# Mutating a nanobody against a Hymenobacter STAS domain protein

The target was a STAS domain-containing protein from Hymenobacter: MPAQTLTIQFGGPPTNQGISVRGTCTTAEEAQCLQEALAKAIARGSDTLWVDCQQLRSVSYVGQQAIFQAEQQARLAHLIIYWCGMSSALIQELSATGLYLLLRSLPATRYQGPESVRQGRATVFEC

The starting binder was a 113-residue nanobody: EVQLVESGGGVVQPGGSLRLSCVASRIPVSKRIMAWYRQTPGNQRDWLATIESDGVTDYADSVKGRFTVSRDNAKNTVYLQMNSLRPEDTALYYCRDEINLYWGQGTLVTVSS

This is the structural model for those sequences.
């Protein structure tokens, strides 16, 4: 199945950066990869991070912990994360644990990050 | 380990030009987001230009139209062409891998009459 493997891409200048997260985040290794990618984007030193979630199908509890930690890191860095284009199934999954209430979620049409990230042309983050 | 080595800095008069080079080892610049920054004493490093893996470039307003970022994938090198230099461009210039947040050692540019 094409969506079984977690794929993360980075793009954009620091003044308009984005990440895409595709596939599933189910294992501890995948969760660590997601945590590291988000942490590095936040450390890059901008005010905003755009996350394209259109092809993110599922996030296990350990992946949700990585998202929670990224939100905490972003708040300490005065950075806003916008989570764009989550499916209704993903929203239900994140709502079941309460994580969704902590996220700034937007429709895919409100994504304002780099298009290279959405189009799959951006740099792959290797774990 | 990843190493980024900048070169090409020097002393130039206002209105002059310089071309900086950043040679990367152990990473292909064609598969990274590469950026140029500069720093004056007592200040944070300021972003100047970015070149993405697909070749898209972006520039800070302060240098747009005067500076051009490019790369030569065969030489694994990123360039910063700096034209119409001004005294306020005097700084230590750094190359950065924006994915892994590795910095080069910097190269000094002095613009002085």
């Amino acid at each position: 199945m094409p969506a079984q493997t977690l794929t993360i891409q980075f793009g954009g200048p620091p003044t308009n950066q984005g990440i895409s997260v595709r596939g599933t985040c189910t294992t501890a290794e995948e969760a660590q990869c997601l945590q590291e990618a988000l942490a590095k984007a936040i450390a890059r030193g901008s005010d905003t991070l755009w996350v394209d979630c259109q092809q993110l199908r599922s996030v296990s509890y350990v992946g949700q912990q990585a998202i929670f930690q990224a939100e905490q890191q972003a708040r300490l860095a005065h950075l806003i994360i916008y989570w764009c284009g989550m499916s209704s199934a993903l929203i239900q999954e994140l709502s079941a644990t309460g994580l969704y209430l902590l996220l700034r979620s937007l429709p895919a049409t409100r994504y304002q990050g780099p298009e290279s990230v959405r189009q799959g042309r951006a740099t792959v983050f290797e774990c | 380990e990843v190493q980024l080595v900048e070169s090409g800095g020097g002393v130039v008069q206002p209105g002059g030009s310089l071309r900086l080079s950043c040679v990367a080892s152990r990473i292909p610049v064609s598969k990274r987001i590469m950026a140029w920054y500069r720093q004056t004493p007592g200040n944070q490093r300021d972003w100047l230009a970015t070149i993405e893996s697909d070749g898209v470039t972006d520039y800070a307003d302060s240098v747009k139209g005067r500076f051009t970022v490019s790369r030569d994938n065969a030489k694994n090198t990123v360039y910063l062409q700096m034209n119409s230099l001004r005294p306020e461009d005097t700084a230590l210039y750094y190359c950065r891998d924006e994915i892994n947040l590795y910095w080069g050692q910097g190269t000094l540019v002095t613009v002085s009459s």

The site comprised the target's F10 and G11 on a strand, the G12–T15 loop, helical K40, A43 and R44, and residues between P114 and F125. Numbering is sequential along each chain, with no antibody scheme. All structures were modeled, so every binding effect here is a prediction rather than a measurement. Each round mutated the best binder so far, called the reference.

1. E52F replaced a CDR2 glutamate that lay against target G11 and hydrogen-bonded to S116 and the G12 backbone. With E52F, the binder was expected to bind far less tightly. It could not be placed reliably on the target, plausibly because a bulky phenyl ring cannot supply those hydrogen bonds.

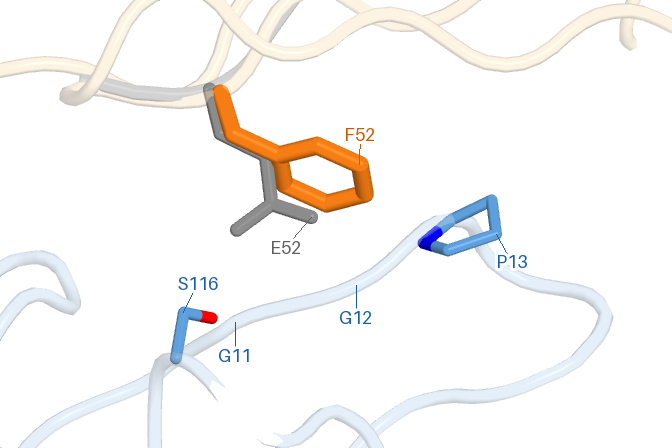
E52F laid onto the earlier pose near target G11, G12 and S116, with the old side chain gray, the new one orange and target residues blue. Dashes in these pictures mark polar contacts in a single prediction; the discussion ignores those that don't recur across predictions.

2. D58Y changed a CDR2 aspartate resting on target P13. The variant's affinity was estimated to be higher, and it became the reference. Tyrosine covered both G12 and P13, and binder D54 gained a salt bridge to target R121. An aromatic face probably suited this glycine–proline surface better than a carboxylate did.

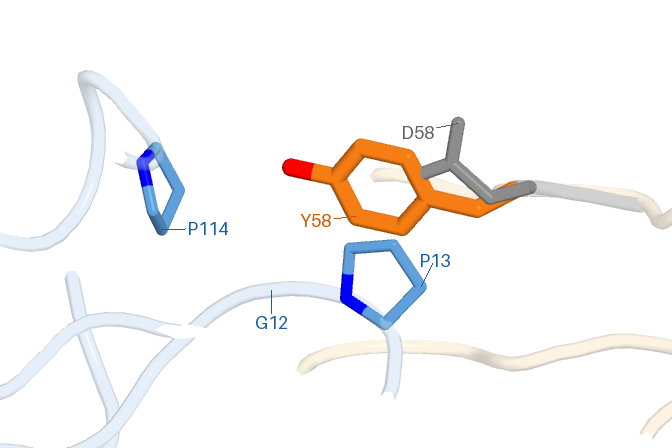
D58Y beside target G12, P13 and P114.

3. R32N+I33L altered CDR1, where R32 grazed target T123 and I33 contacted F10 and G11. Predicted affinity improved, and both mutations were carried forward. N32 remained marginal, while L33 kept G11 but lost F10. These contacts did not explain the gain, and neither mutation could be credited alone.

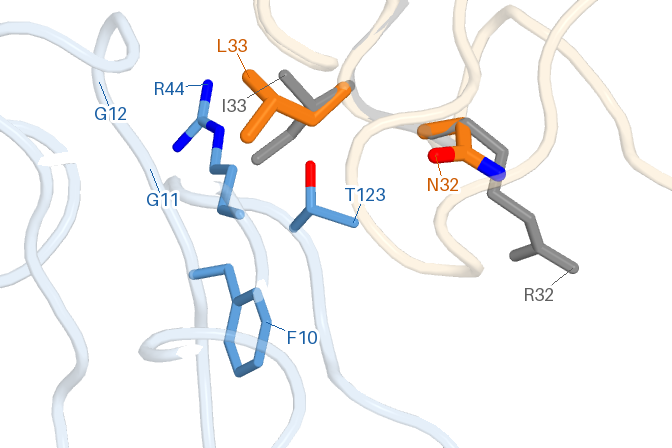
R32N+I33L near target F10, G11 and T123.

4. T50D+Y58F changed CDR2 residues that both touched target P13, with Y58 also covering G12. The binder was expected to bind much less tightly, and its model gave no dependable pose. A charge beside proline may have been costly, though loss of the tyrosine hydroxyl could also have mattered.

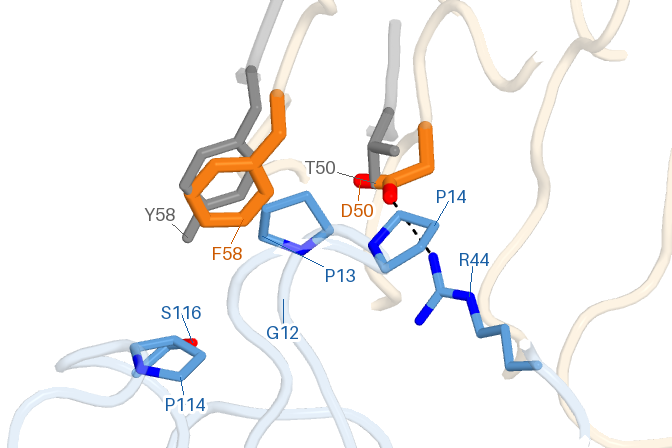
T50D+Y58F around target G12, P13 and P14.

5. E52T+Y58W replaced the glutamate bonded to target G12 and S116 and the tyrosine over G12 and P13. Affinity was estimated to be far below the reference's. The binding geometry was uncertain. Threonine may have been too short for the glutamate's bonds, or tryptophan too large for the loop surface.

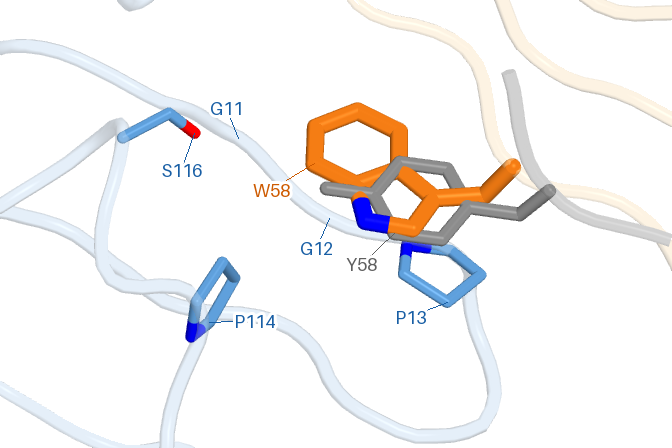
Y58W near target G12, P13 and P114.

6. N32H+Y58L changed the asparagine skimming target T123 and, again, the tyrosine on G12 and P13. Computed affinity fell sharply. Both new residues kept those contacts, but binder W47 lost target T15 and binder T50 lost P13. Leucine perhaps seated the loop less well than a flat ring, although the histidine's effect was not separated.

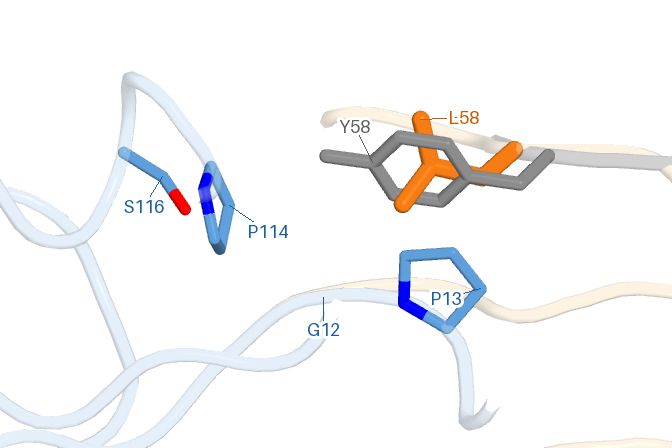
Y58L beside target G12 and P13.

7. L33I+E98D changed the leucine on target G11 and the CDR3 glutamate salt-bridged to target R44. The binder was expected to bind about as tightly, so the reference stayed. I33 reached F10, G11 and T123, and D98 preserved the bridge, suggesting that charge mattered more than length at position 98.

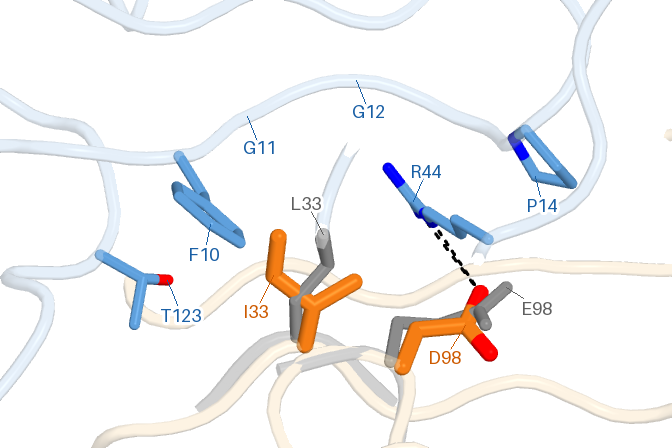
L33I+E98D with target F10, G11, R44 and T123.

8. I99W replaced a CDR3 isoleucine nestled against target F10, T123 and F125. The variant's estimated affinity was lower than the reference's. Tryptophan retained F10 and F125 but traded T123 for A37 and K40, while binder T50 left target P13. The larger ring probably fitted this hydrophobic patch less comfortably.

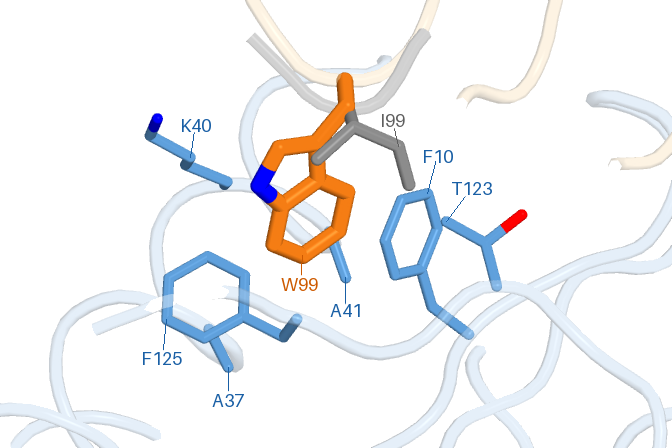
I99W among target F10, A37, K40 and F125.

9. L33H+R96Q changed the leucine against target G11 and a CDR3 arginine hydrogen-bonded to the backbone of target R44. Predicted affinity was greatly reduced. H33 still met G11, but Q96 made no lasting contact, and binder W47 and T50 lost target T15 and P13, respectively. Either the missing backbone bond or the added polarity at 33 could have been responsible.

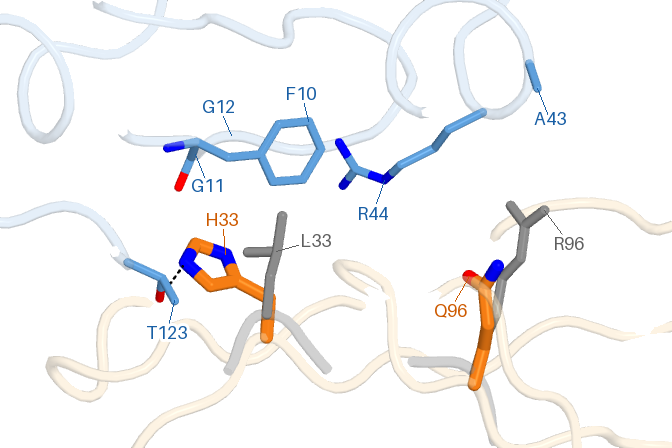
L33H+R96Q near target G11, A43 and R44.

10. L33Q changed only the leucine contacting target G11. With it, the binder was expected to bind far more weakly. Glutamine hydrogen-bonded to target R44 and the G12 backbone, while binder T50 lost P13. The new bonds probably did not repay the cost of taking an amide out of water and losing leucine's nonpolar packing.

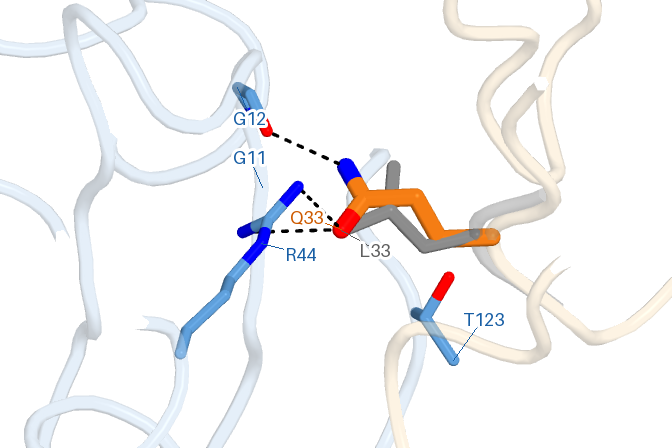
L33Q with target G11, G12 and R44.

11. K31N+N32D altered CDR1 neighbors that only brushed target T123. Affinity was estimated to be close to that of the reference, which was retained. Both replacements stayed peripheral, which probably explained why a more negative charge made little difference.

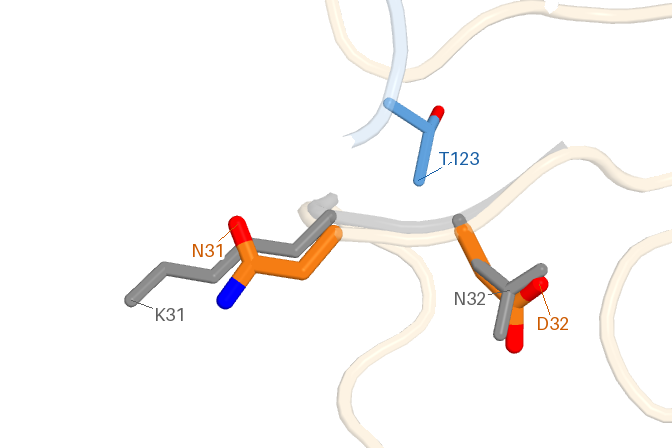
K31N+N32D beside target T123.

12. N100G removed the side chain of a CDR3 residue that scarcely reached target K40. Computed affinity was essentially unchanged, and the mutation was not kept. Glycine made similarly faint contact, suggesting that the asparagine had contributed little.

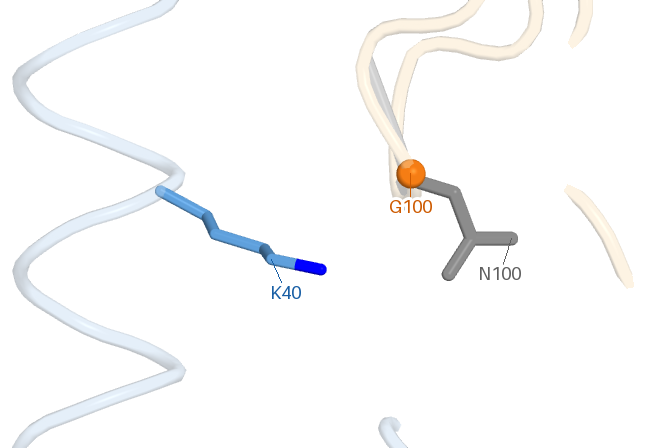
N100G beside target K40.

13. K31R replaced the lysine at the fringe of target T123. The binder was expected to bind about as tightly, and the reference stood. Arginine formed a salt bridge with target E126, while binder T50 lost P13. The changes may have offset each other, or both may have been worth little.

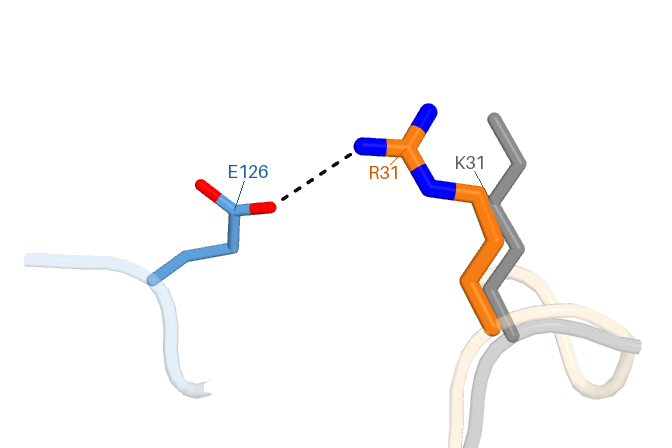
K31R with target E126.

14. E52H+I99E changed the glutamate bonded to target G12 and S116 and the isoleucine against F10, T123 and F125. Estimated affinity was far lower than the reference's, and no trustworthy pose emerged. Disrupted hydrogen bonds and a charge on an aromatic patch were both plausible causes.

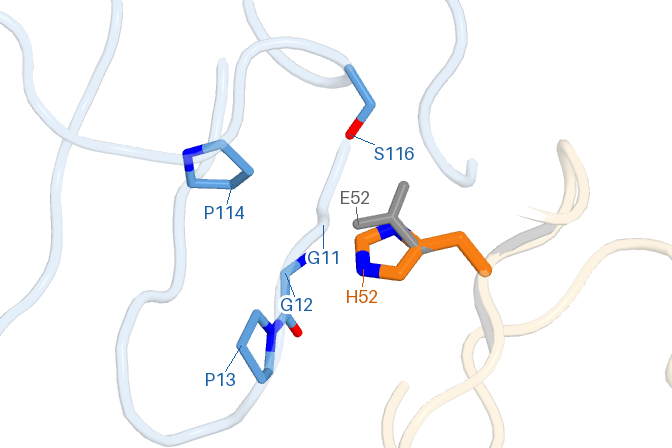
E52H laid onto the earlier pose near target G11, G12 and S116.

15. S53R+D54A altered CDR2, where S53 hydrogen-bonded to target T123 and D54, in this reference, only grazed S116 and R121. Predicted affinity was reduced. R53 lay along R121–T123 and bonded to the G120–A122 backbone, A54 touched R121, and binder T50 lost P13. Giving up the serine's bond, or adding positive charge near target R121, may have outweighed the new contacts.

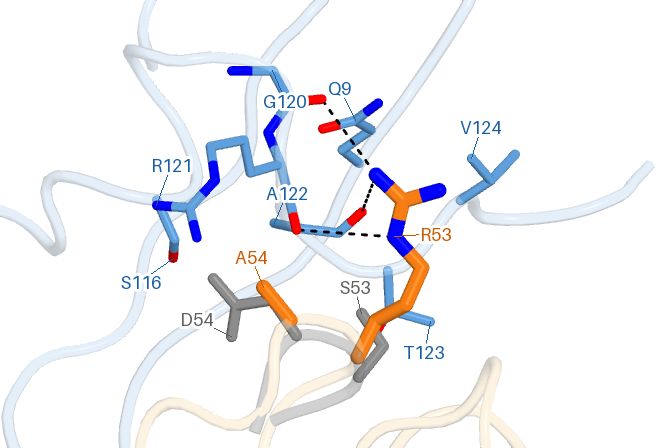
S53R+D54A along target G120, R121, A122 and T123.

16. V56T+L101M changed a CDR2 valine with no persistent target contact and a CDR3 leucine that by now rested on target K40. The binder was expected to bind more tightly and became the reference. T56 brushed target R121, M101 stayed on K40, and the backbone of binder I99 gained a hydrogen bond to K40. Flexible methionine may have let CDR3 settle, but neither mutation was tested alone.

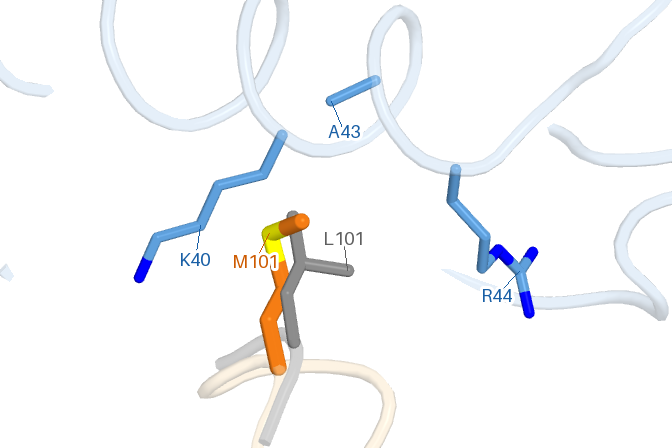
L101M near target K40, A43 and R44.

17. N32D+L33Y changed an asparagine whose backbone now bonded to target T123 and the leucine on G11. The variant's affinity was estimated to be lower than the reference's. D32 only skimmed T123, whereas Y33 touched F10, G11, G12 and T123 and bonded to the glycine backbones. The backbones of binder S53 and E98 also gained bonds to target T123 and R44, respectively. This richer network did not explain the decline, though the tyrosine's bulk or the lost bond at 32 might have contributed.

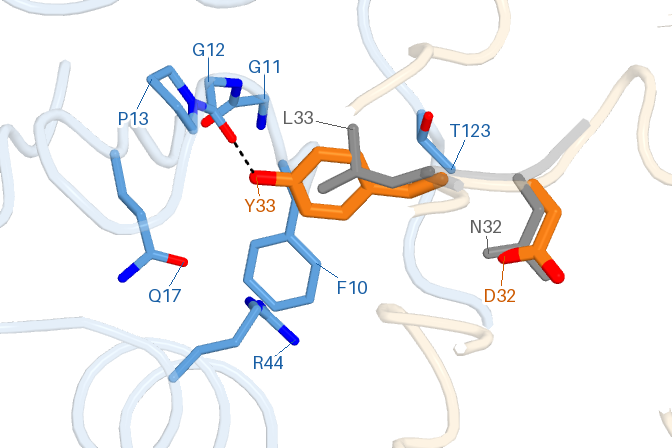
N32D+L33Y with target F10, G11, G12 and T123.

The best design came from round 16, carried R32N+I33L+V56T+D58Y+L101M, and was predicted to bind far more tightly than the start, through a confidently modeled interface: EVQLVESGGGVVQPGGSLRLSCVASRIPVSKNLMAWYRQTPGNQRDWLATIESDGTTYYADSVKGRFTVSRDNAKNTVYLQMNSLRPEDTALYYCRDEINMYWGQGTLVTVSS

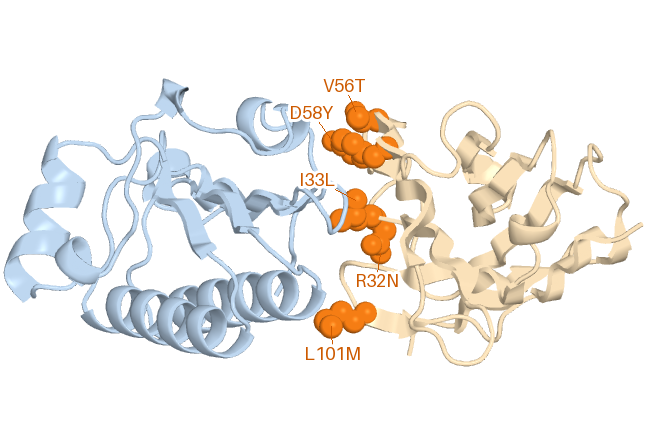
The final complex, with the target pale blue, the binder pale orange and side chains that differ from the start as orange spheres.

The predictions favored a binder that covered the target's G11–T15 stretch with flat aromatics, W47 and Y58, and a medium-sized aliphatic residue at 33. Alongside these, binder E52 hydrogen-bonded to target G12 and S116, S53 bonded to target T123, and acidic D54 paired with target R121. In CDR3, the models favored an acid at 98 for target R44, compact hydrophobic I99 against target F10 and F125, and methionine at 101 on target K40, tested only together with T56. Binder positions 31 and 100 tolerated the changes tried.

The predictions argued against replacing E52, putting polar or bulky residues at 33, or enlarging I99. Paired mutations cautioned, less conclusively, against acids at 50 or 99, a more positive 53–54 segment, and giving up Y58 or R96. Additional contacts alone were a poor guide to predicted affinity.